# Antibody Fv variants against nicotinamidase

Target, nicotinamidase: MDSSVRALIVVDMQPDFMEGGPLATQAGASILPSVAERMKSEDYASIVATQDWHPAGHVSFASEHNAEPFSVIDLYGHDQVLWPDHCIQGTEGAALHPDLPWQRVSAIIRKGDNPRVDSYSGFLNNWGPDGNRPPTGLAGWLRERGITHVDCCGLARDFCVKWTAEDAAAAGFETRFLWTLTRPVDDGNDDNVRADLEKAGVQVLDTAG

Starting Fv, numbered sequentially along each chain: VH: QVQLQESGPGLVKPSETLSLTCTVSGFSLKNYLLHWVRQAPGKGLEWLGVIFPSGATYYNTPFTSRLTISVDTSKNQFSLKLSSVTAADTAVYYCARWTILNIRHWGQGTLVTVSS VL: EIVLTQSPDFQSVTPKEKVTITCRASQSIKRRLHWYQQKPDQSPKLLIKHASDLNSGIPSRFSGSGSGTDFTLTINSLEAEDAATYYCQQDKANPLTFGQGTKLEIK

Modelled complex:
Amino acid sequence: MDSSVRALIVVDMQPDFMEGGPLATQAGASILPSVAERMKSEDYASIVATQDWHPAGHVSFASEHNAEPFSVIDLYGHDQVLWPDHCIQGTEGAALHPDLPWQRVSAIIRKGDNPRVDSYSGFLNNWGPDGNRPPTGLAGWLRERGITHVDCCGLARDFCVKWTAEDAAAAGFETRFLWTLTRPVDDGNDDNVRADLEKAGVQVLDTAG
Amino acid sequence: QVQLQESGPGLVKPSETLSLTCTVSGFSLKNYLLHWVRQAPGKGLEWLGVIFPSGATYYNTPFTSRLTISVDTSKNQFSLKLSSVTAADTAVYYCARWTILNIRHWGQGTLVTVSS
Amino acid sequence: EIVLTQSPDFQSVTPKEKVTITCRASQSIKRRLHWYQQKPDQSPKLLIKHASDLNSGIPSRFSGSGSGTDFTLTINSLEAEDAATYYCQQDKANPLTFGQGTKLEIK
């Protein structure tokens, strides 16, 4: 595979999604060494990071609704999981994790900054009040640089990484999902996540890399 | 792999408290919701309640005065207690993990008979 | 409380027939309607989620449709192992509720 057309998308590698954080994935910090190694490889023309970046009182927070975390509400006609407060702008928990080589990254896509709209994917926000998923601009950024192939890693496997990979494939990128370089919020969904990715045309790679 | 197993006494006398446990493995107790559902013999499914990772509970209306659902994270166990039972409480009791991504894992169920 | 009413309560069916089971909600639940299969002495098994989304590992002869208050489960070519009781279930609002069930038996 020609590395001149391939990008790595490093999704939401932030302390709030790791051990001790309010929305910890299962063993999320354990992928830090392998993600760092992948970011240092010569396999990519570009490396892009995504960063969950919510204002205080974001619509996705259970606290904004006086609801239990992990409840589900209807939001603009779609199911919206209500999360613990997380990745609040300017906090240490919302920072990109200090152990990764961010100097190798060409772009950082901040997402979820609209207080009324959640955003899992690095490519598209979730549904807004008009029924559309507003783009983040990532697809255009990649196309301008001649990228045709993307690899996805990071947190969480079953949400932001899954949605990012599905949207990448829908946007026309040849997409690989680096399974072992992801960790889930809810590993009970792994079979369905894998099936959904394959149905979307995403190649799932589950060998250690 | 995710596993849930209900256990408890199969026979409970009227007016006593029915007490069941659901022992879980293959997932963390911190990020999941656990439901209790029952099915009287020859009847349909009846939702009893749910416990959230915070420990908060919501109970079906007929059971609010009699039902307690709790968790002991040190033992990976959820508990159901139903007080003042009658013959109408005879049922197979299921614990079930309903994920926020709509995956449903059910225990195998345990029959509790209320009889004197 | 959202009441789910299934129809029919019981149906005797012949293999390879198309079978249709309906579920009507007492108020709109949008697409938050799920279908379960339960065989004797077994736990319920999820077939369809969100009205029409086939659960992983479920044969393609099963399908679901509908939104709002009226929902349908279809078995397009019945097989003998499909003899079971079928339940619809909503999670739009607490308390979560199930339909009363539809029992399918083989003629």
């Amino acid at each position: 595979m020609d590395s001149s057309v391939r990008a790595l998308i490093v999704v939401d590698m932030q302390p709030d999604f790791m051990e001790g954080g309010p929305l910890a994935t299962q063993a999320g910090a354990s992928i830090l060494p392998s993600v760092a190694e992948r970011m240092k490889s010569e396999d990519y023309a570009s490396i892009v990071a995504t960063q969950d970046w919510h204002p205080a009182g974001h619509v996705s927070f259970a606290s904004e609704h006086n609801a239990e975390p992990f409840s589900v509400i209807d939001l603009y006609g779609h199911d919206q999981v209500l999360w613990p407060d997380h990745c609040i702008q300017g906090t240490e928990g919302a920072a990109l994790h200090p152990d990764l080589p961010w100097q190798r990254v060409s772009a950082i896509i901040r997402k979820g900054d609209n207080p009324r709209v959640d955003s899992y994917s690095g490519f598209l926000n979730n549904w807004g009040p008009d029924g559309n998923r507003p783009p983040t601009g990532l697809a255009g950024w990649l196309r301008e640089r001649g990228i045709t192939h993307v690899d996805c890693c990071g947190l969480a496997r079953d949400f932001c990484v899954k949605w990012t990979a599905e949207d990448a494939a829908a946007a026309g990128f040849e997409t690989r999902f680096l399974w072992t370089l992801t960790r889930p919020v809810d590993d009970g969904n792994d079979d369905n996540v894998r099936a959904d990715l394959e149905k979307a045309g995403v190649q799932v790679l589950d060998t250690a890399g | 792999q995710v596993q849930l197993q209900e256990s408890g006494p199969g026979l409970v006398k009227p007016s006593e408290t029915l007490s069941l446990t659901c022992t879980v493995s293959g997932f963390s107790l911190k990020n999941y919701l656990l439901h209790w559902v029952r099915q009287a013999p020859g009847k349909g499914l009846e939702w009893l309640g749910v416990i959230f990772p915070s420990g908060a509970t919501y109970y079906n209306t007929p059971f609010t005065s009699r039902l307690t659902i709790s968790v002991d994270t040190s033992k990976n166990q959820f508990s159901l207690k139903l007080s003042s039972v009658t013959a109408a409480d005879t049922a197979v009791y299921y614990c079930a993990r309903w994920t926020i991504l709509n995956i449903r894992h059910w225990g195998q169920g345990t029959l509790v008979t209320v009889s004197s | 409380e959202i009441v789910l009413t299934q129809s029919p309560d019981f149906q005797s069916v012949t293999p390879k027939e198309k079978v249709t089971i309906t579920c009507r909600a007492s108020q709109s639940i949008k697409r938050r309607l799920h279908w379960y299969q339960q065989k004797p002495d077994q736990s319920p098994k999820l077939l369809i989620k969100h009205a029409s989304d086939l659960n992983s590992g479920i044969p393609s002869r099963f399908s679901g449709s509908g939104s709002g208050t009226d929902f349908t489960l279809t078995i397009n070519s019945l097989e003998a192992e499909d003899a079971a009781t079928y339940y619809c279930q909503q999670d739009k609002a607490n308390p979560l509720t199930f339909g009363q069930g539809t029992k399918l038996e083989i003629k």

All structures and binding changes here were predicted by a computational model, and none was measured.

## The heavy- and light-chain loops around CDR-H3

The first mutation, VH F27K, replaced a CDR-H1 phenylalanine that only grazed target Asp187. Predicted affinity rose sharply, and the mutation was kept. The lysine lay against Asp187, where a positive side chain probably suited the acidic loop better than an aromatic ring.

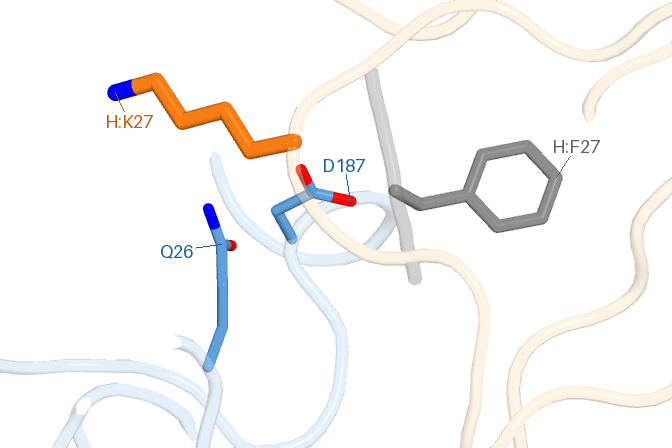
VH F27K near target Gln26 and Asp187, with the old binder laid onto the new pose (old side chain gray, new one orange, target residues blue). Throughout, dashed lines are the polar contacts of just the one model drawn; a bond that most other predictions lack is treated as absent in the text.

VL R32V removed a CDR-L1 arginine that rested on target Val72. The predicted effect was negative, so the arginine stayed. Valine made no lasting contact and was probably too short to reach that strand.

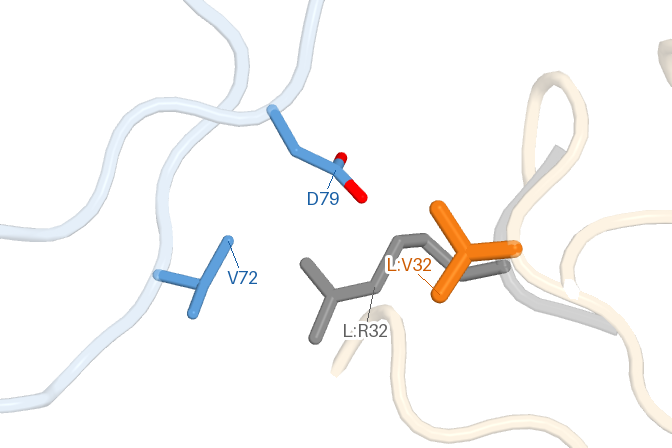
VL R32V with target Val72 and Asp79.

VH Y32W and F52N together changed a CDR-H1 tyrosine lying against target Asp186 and a CDR-H2 phenylalanine against target Glu68. The mutant was predicted to bind far more weakly and was dropped. It could not be placed reliably on the target, so contacts offered no explanation, and neither mutation could be blamed alone.

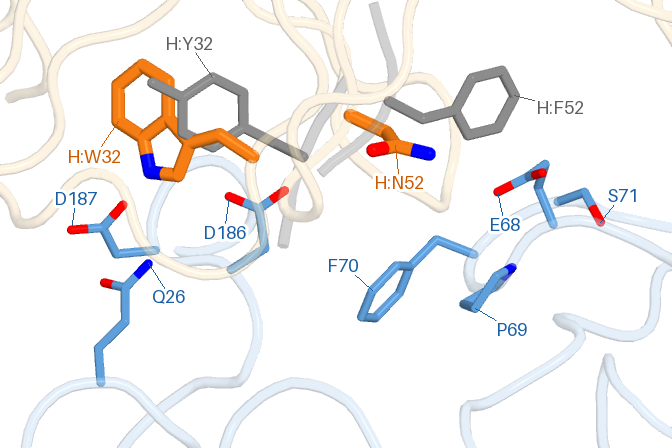
VH Y32W and F52N with target residues including Glu68 and Asp186.

## CDR-H3 and the flanking contacts

VH N102Y replaced a CDR-H3 asparagine that had no stable target contact. The result was a large predicted gain, and this became the best design so far. Tyrosine packed against target Asn189 and hydrogen-bonded to both Asn189 and Asn192, suggesting that its long ring carried a polar group to otherwise unreachable partners. Nearby hydrophobic contacts also shifted, with VH Trp98 meeting target Phe70 and Val72.

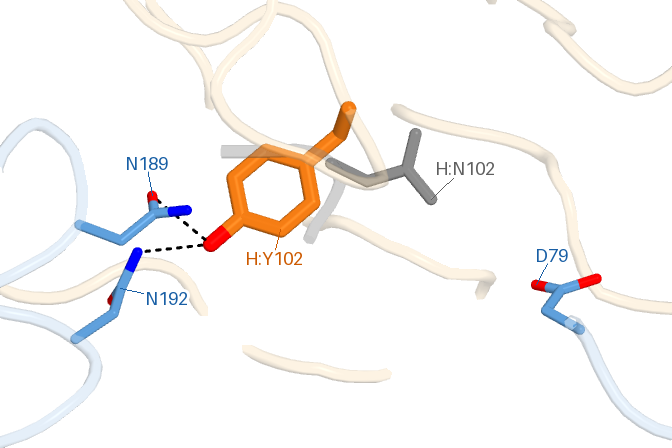
VH N102Y with target Asp79, Asn189 and Asn192.

The next mutant paired VH Y32V with VL K30R. The tyrosine had only brushed target Gln26 and Asp187, while the CDR-L1 lysine formed a salt bridge with target Asp74. Predicted affinity rose, and both mutations were carried forward. Valine held no steady contact, but arginine bridged target Asp74 and Asp79, touched His78 and hydrogen-bonded to the Gly77 backbone. Its broad charged head may explain the gain, although neither mutation was tested alone.

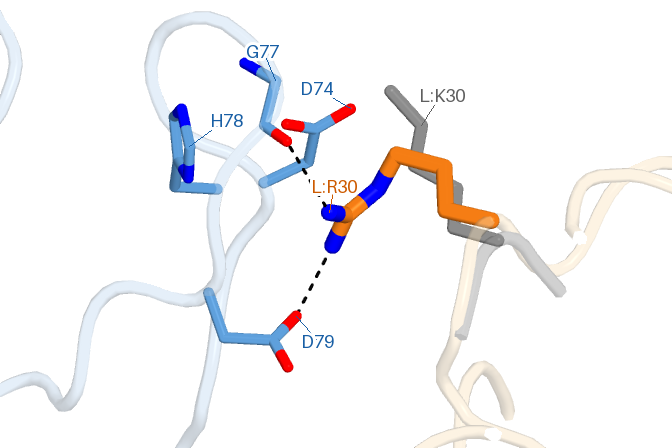
VL K30R with target Asp74, Gly77, His78 and Asp79.

VH Y102D exchanged the tyrosine bonded to target Asn189 and Asn192 for aspartate. This was predicted to be damaging, and tyrosine was retained. Aspartate found no steady partner, probably because it was as short as the original asparagine. Its charge may also have been unwelcome near an acidic surface.

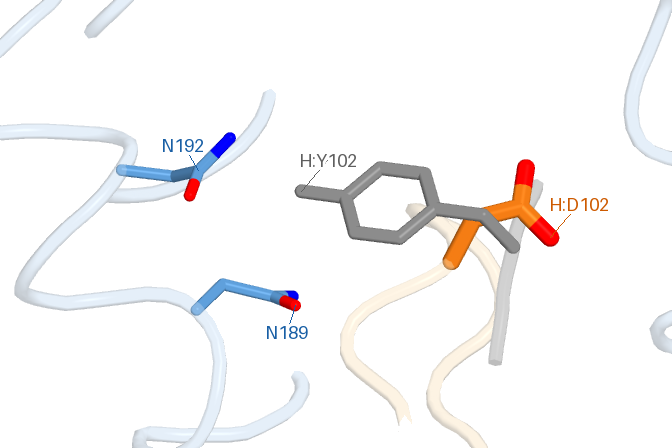
VH Y102D with target Asn189 and Asn192.

VH W98Q replaced the CDR-H3 tryptophan lying on target Val72. Predicted affinity hardly moved, and the best design so far stood. Glutamine made no persistent contact, so the ring's packing seemed dispensable or was offset by shifts elsewhere.

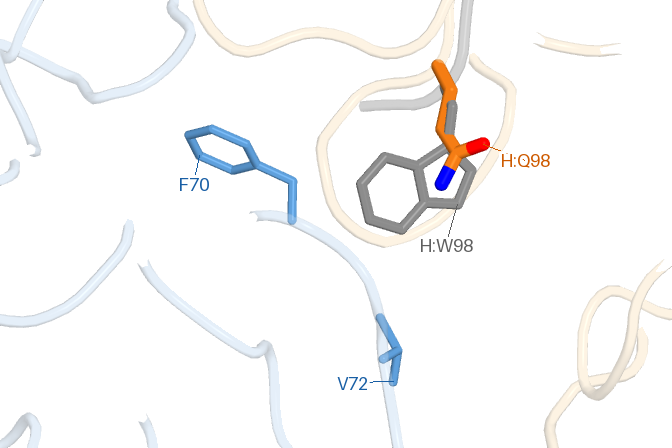
VH W98Q with target Phe70 and Val72.

VH W98Q then returned alongside VH Y58K and R104L. Beforehand, Trp98 touched target Val72, Tyr58 in CDR-H2 leaned on target Glu68, and Arg104 in CDR-H3 formed a salt bridge with target Asp191. The combination was predicted to be advantageous, and all three were kept. Lys58 had no stable contact, Gln98 skimmed target Asp186, and Leu104 lightly touched target Gly188, Asn189 and Asn192. These contacts did not explain the gain. It may have been indirect, since VH Lys27 gained packing against target Asp187 and Gly188 and a hydrogen bond to the Asp187 backbone.

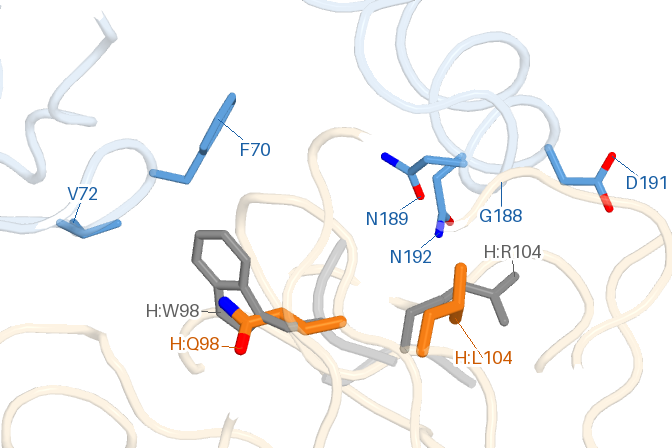
VH R104L and W98Q with target residues including Val72, Asn189 and Asp191.

## CDR-H2 and the centre of the interface

VH S54T altered a CDR-H2 serine that hydrogen-bonded to target Glu68. It was predicted to be tolerated, without clear benefit, and was not adopted. Threonine preserved the bond and added contact with target Pro69, which apparently counted for little.

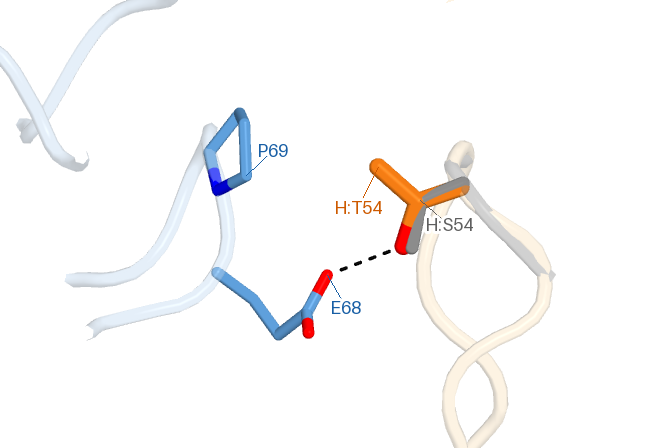
VH S54T with target Glu68 and Pro69.

VH T99R put arginine in place of a CDR-H3 threonine that sat against target Asn189. Predicted affinity fell steeply, and threonine stayed. Arginine reached target Phe159, Asp186 and Asn189 and formed a salt bridge with Asp158. However, VH Arg97 lost its salt bridge to target Asp187, and VH Lys27 and Asn31 lost hydrogen bonds to that loop's backbone. Accommodating the bulky side chain probably cost more than its new contacts returned.

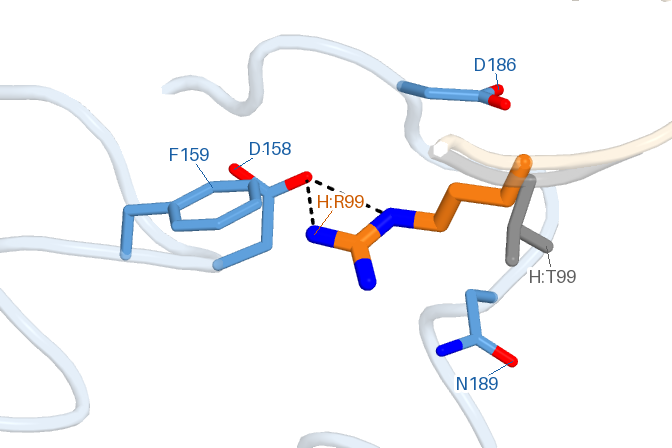
VH T99R with target Asp158, Phe159, Asp186 and Asn189.

VH S54Y revisited the serine bonded to target Glu68. The predicted effect was about neutral, and serine again remained. Tyrosine instead hydrogen-bonded to the backbone of target Pro22 and lay against Pro69 and Pro84, seemingly an even trade.

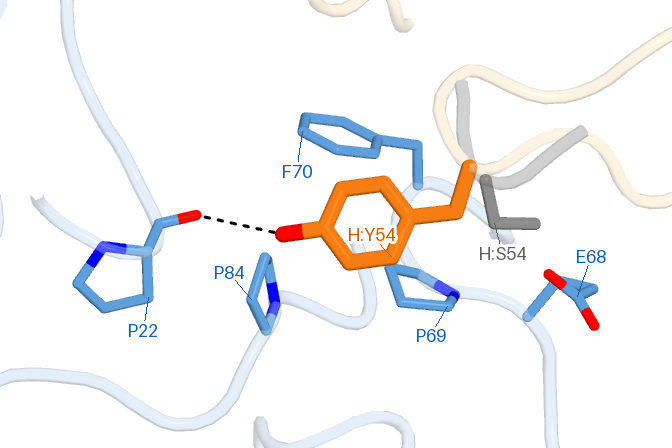
VH S54Y with target residues including Pro22, Glu68, Pro69 and Pro84.

## The target's acidic strands and the Asn192 region

VH Q98T came together with VL R30V. The glutamine had grazed target Asp186, while the arginine formed salt bridges with target Asp74 and Asp79. The pair gave a predicted loss and was discarded. Threonine still brushed Asp186, but valine scarcely reached target Asp74 and Gly77. The missing salt bridges were the likeliest cause, though the pairing left this unproven.

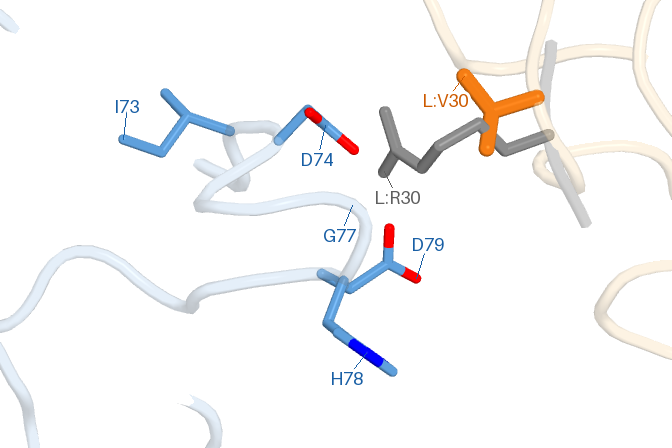
VL R30V with target residues including Asp74, Gly77 and Asp79.

VL S56T changed a CDR-L2 serine that touched target Asp191 and Asn192 and hydrogen-bonded to the latter through its own backbone. Predicted affinity was essentially unchanged, so serine was kept. Threonine made the same contacts, as might be expected when a bond comes from the main chain.

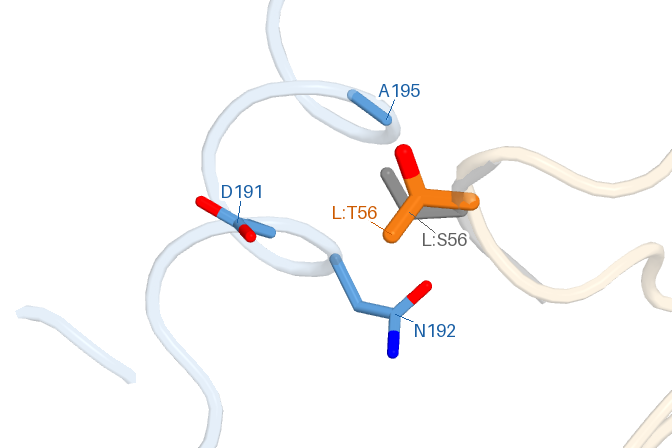
VL S56T with target Asp191, Asn192 and Ala195.

VH Y102H substituted histidine for the tyrosine that engaged target Asn189 and Asn192. This mutant was predicted to bind more weakly than the best design so far and was set aside. Histidine settled on target Val72 and made neither hydrogen bond, while VL Lys49 and Asn55 also lost contact with Asn192. Like asparagine and aspartate, it probably lacked tyrosine's reach.

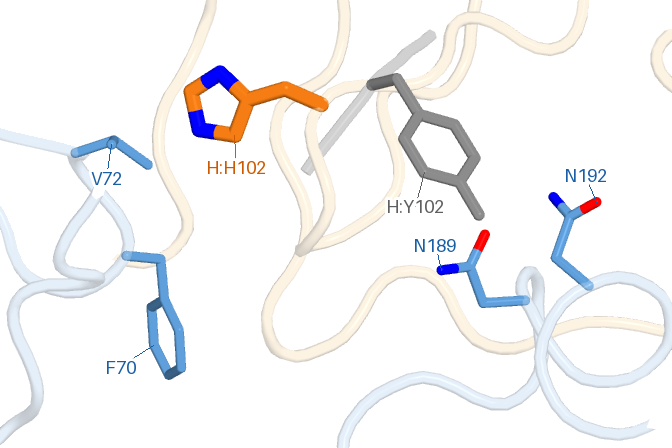
VH Y102H with target Phe70, Val72, Asn189 and Asn192.

## The whole interface

The best design overall carried VH F27K, Y32V, Y58K, W98Q, N102Y and R104L, plus VL K30R. It had a confidently modelled interface and was predicted to bind far more tightly than the start.

Its sequence: VH: QVQLQESGPGLVKPSETLSLTCTVSGKSLKNVLLHWVRQAPGKGLEWLGVIFPSGATKYNTPFTSRLTISVDTSKNQFSLKLSSVTAADTAVYYCARQTILYILHWGQGTLVTVSS VL: EIVLTQSPDFQSVTPKEKVTITCRASQSIRRRLHWYQQKPDQSPKLLIKHASDLNSGIPSRFSGSGSGTDFTLTINSLEAEDAATYYCQQDKANPLTFGQGTKLEIK

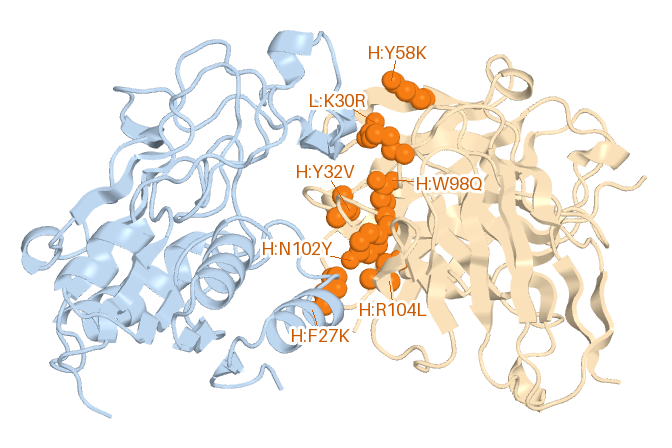
The final complex, with the target pale blue, the binder pale orange and side chains that differ from the start as orange spheres.

The predictions favored long, positive side chains facing the target's acidic patches: VH Lys27 beside Asp187, VL Arg30 across Asp74 and Asp79, and VL Arg32 against Val72 and Asp79. They also favored tyrosine at VH 102, reaching target Asn189 and Asn192, and a compact threonine at VH 99. VH Arg97 bridged target Asp186 and Asp187, and VH Ile100 sat among target Phe70, Trp83 and Phe159, although neither position was varied. VH 54, VH 98 and VL 56 appeared more permissive.

The predictions argued against valine at VL 32 and probably VL 30, shorter polar residues at VH 102, arginine at VH 99, and the VH Y32W and F52N pair. Even on this acidic surface, added positive charge seemed to help only where it fitted without displacing the neighbouring bonds.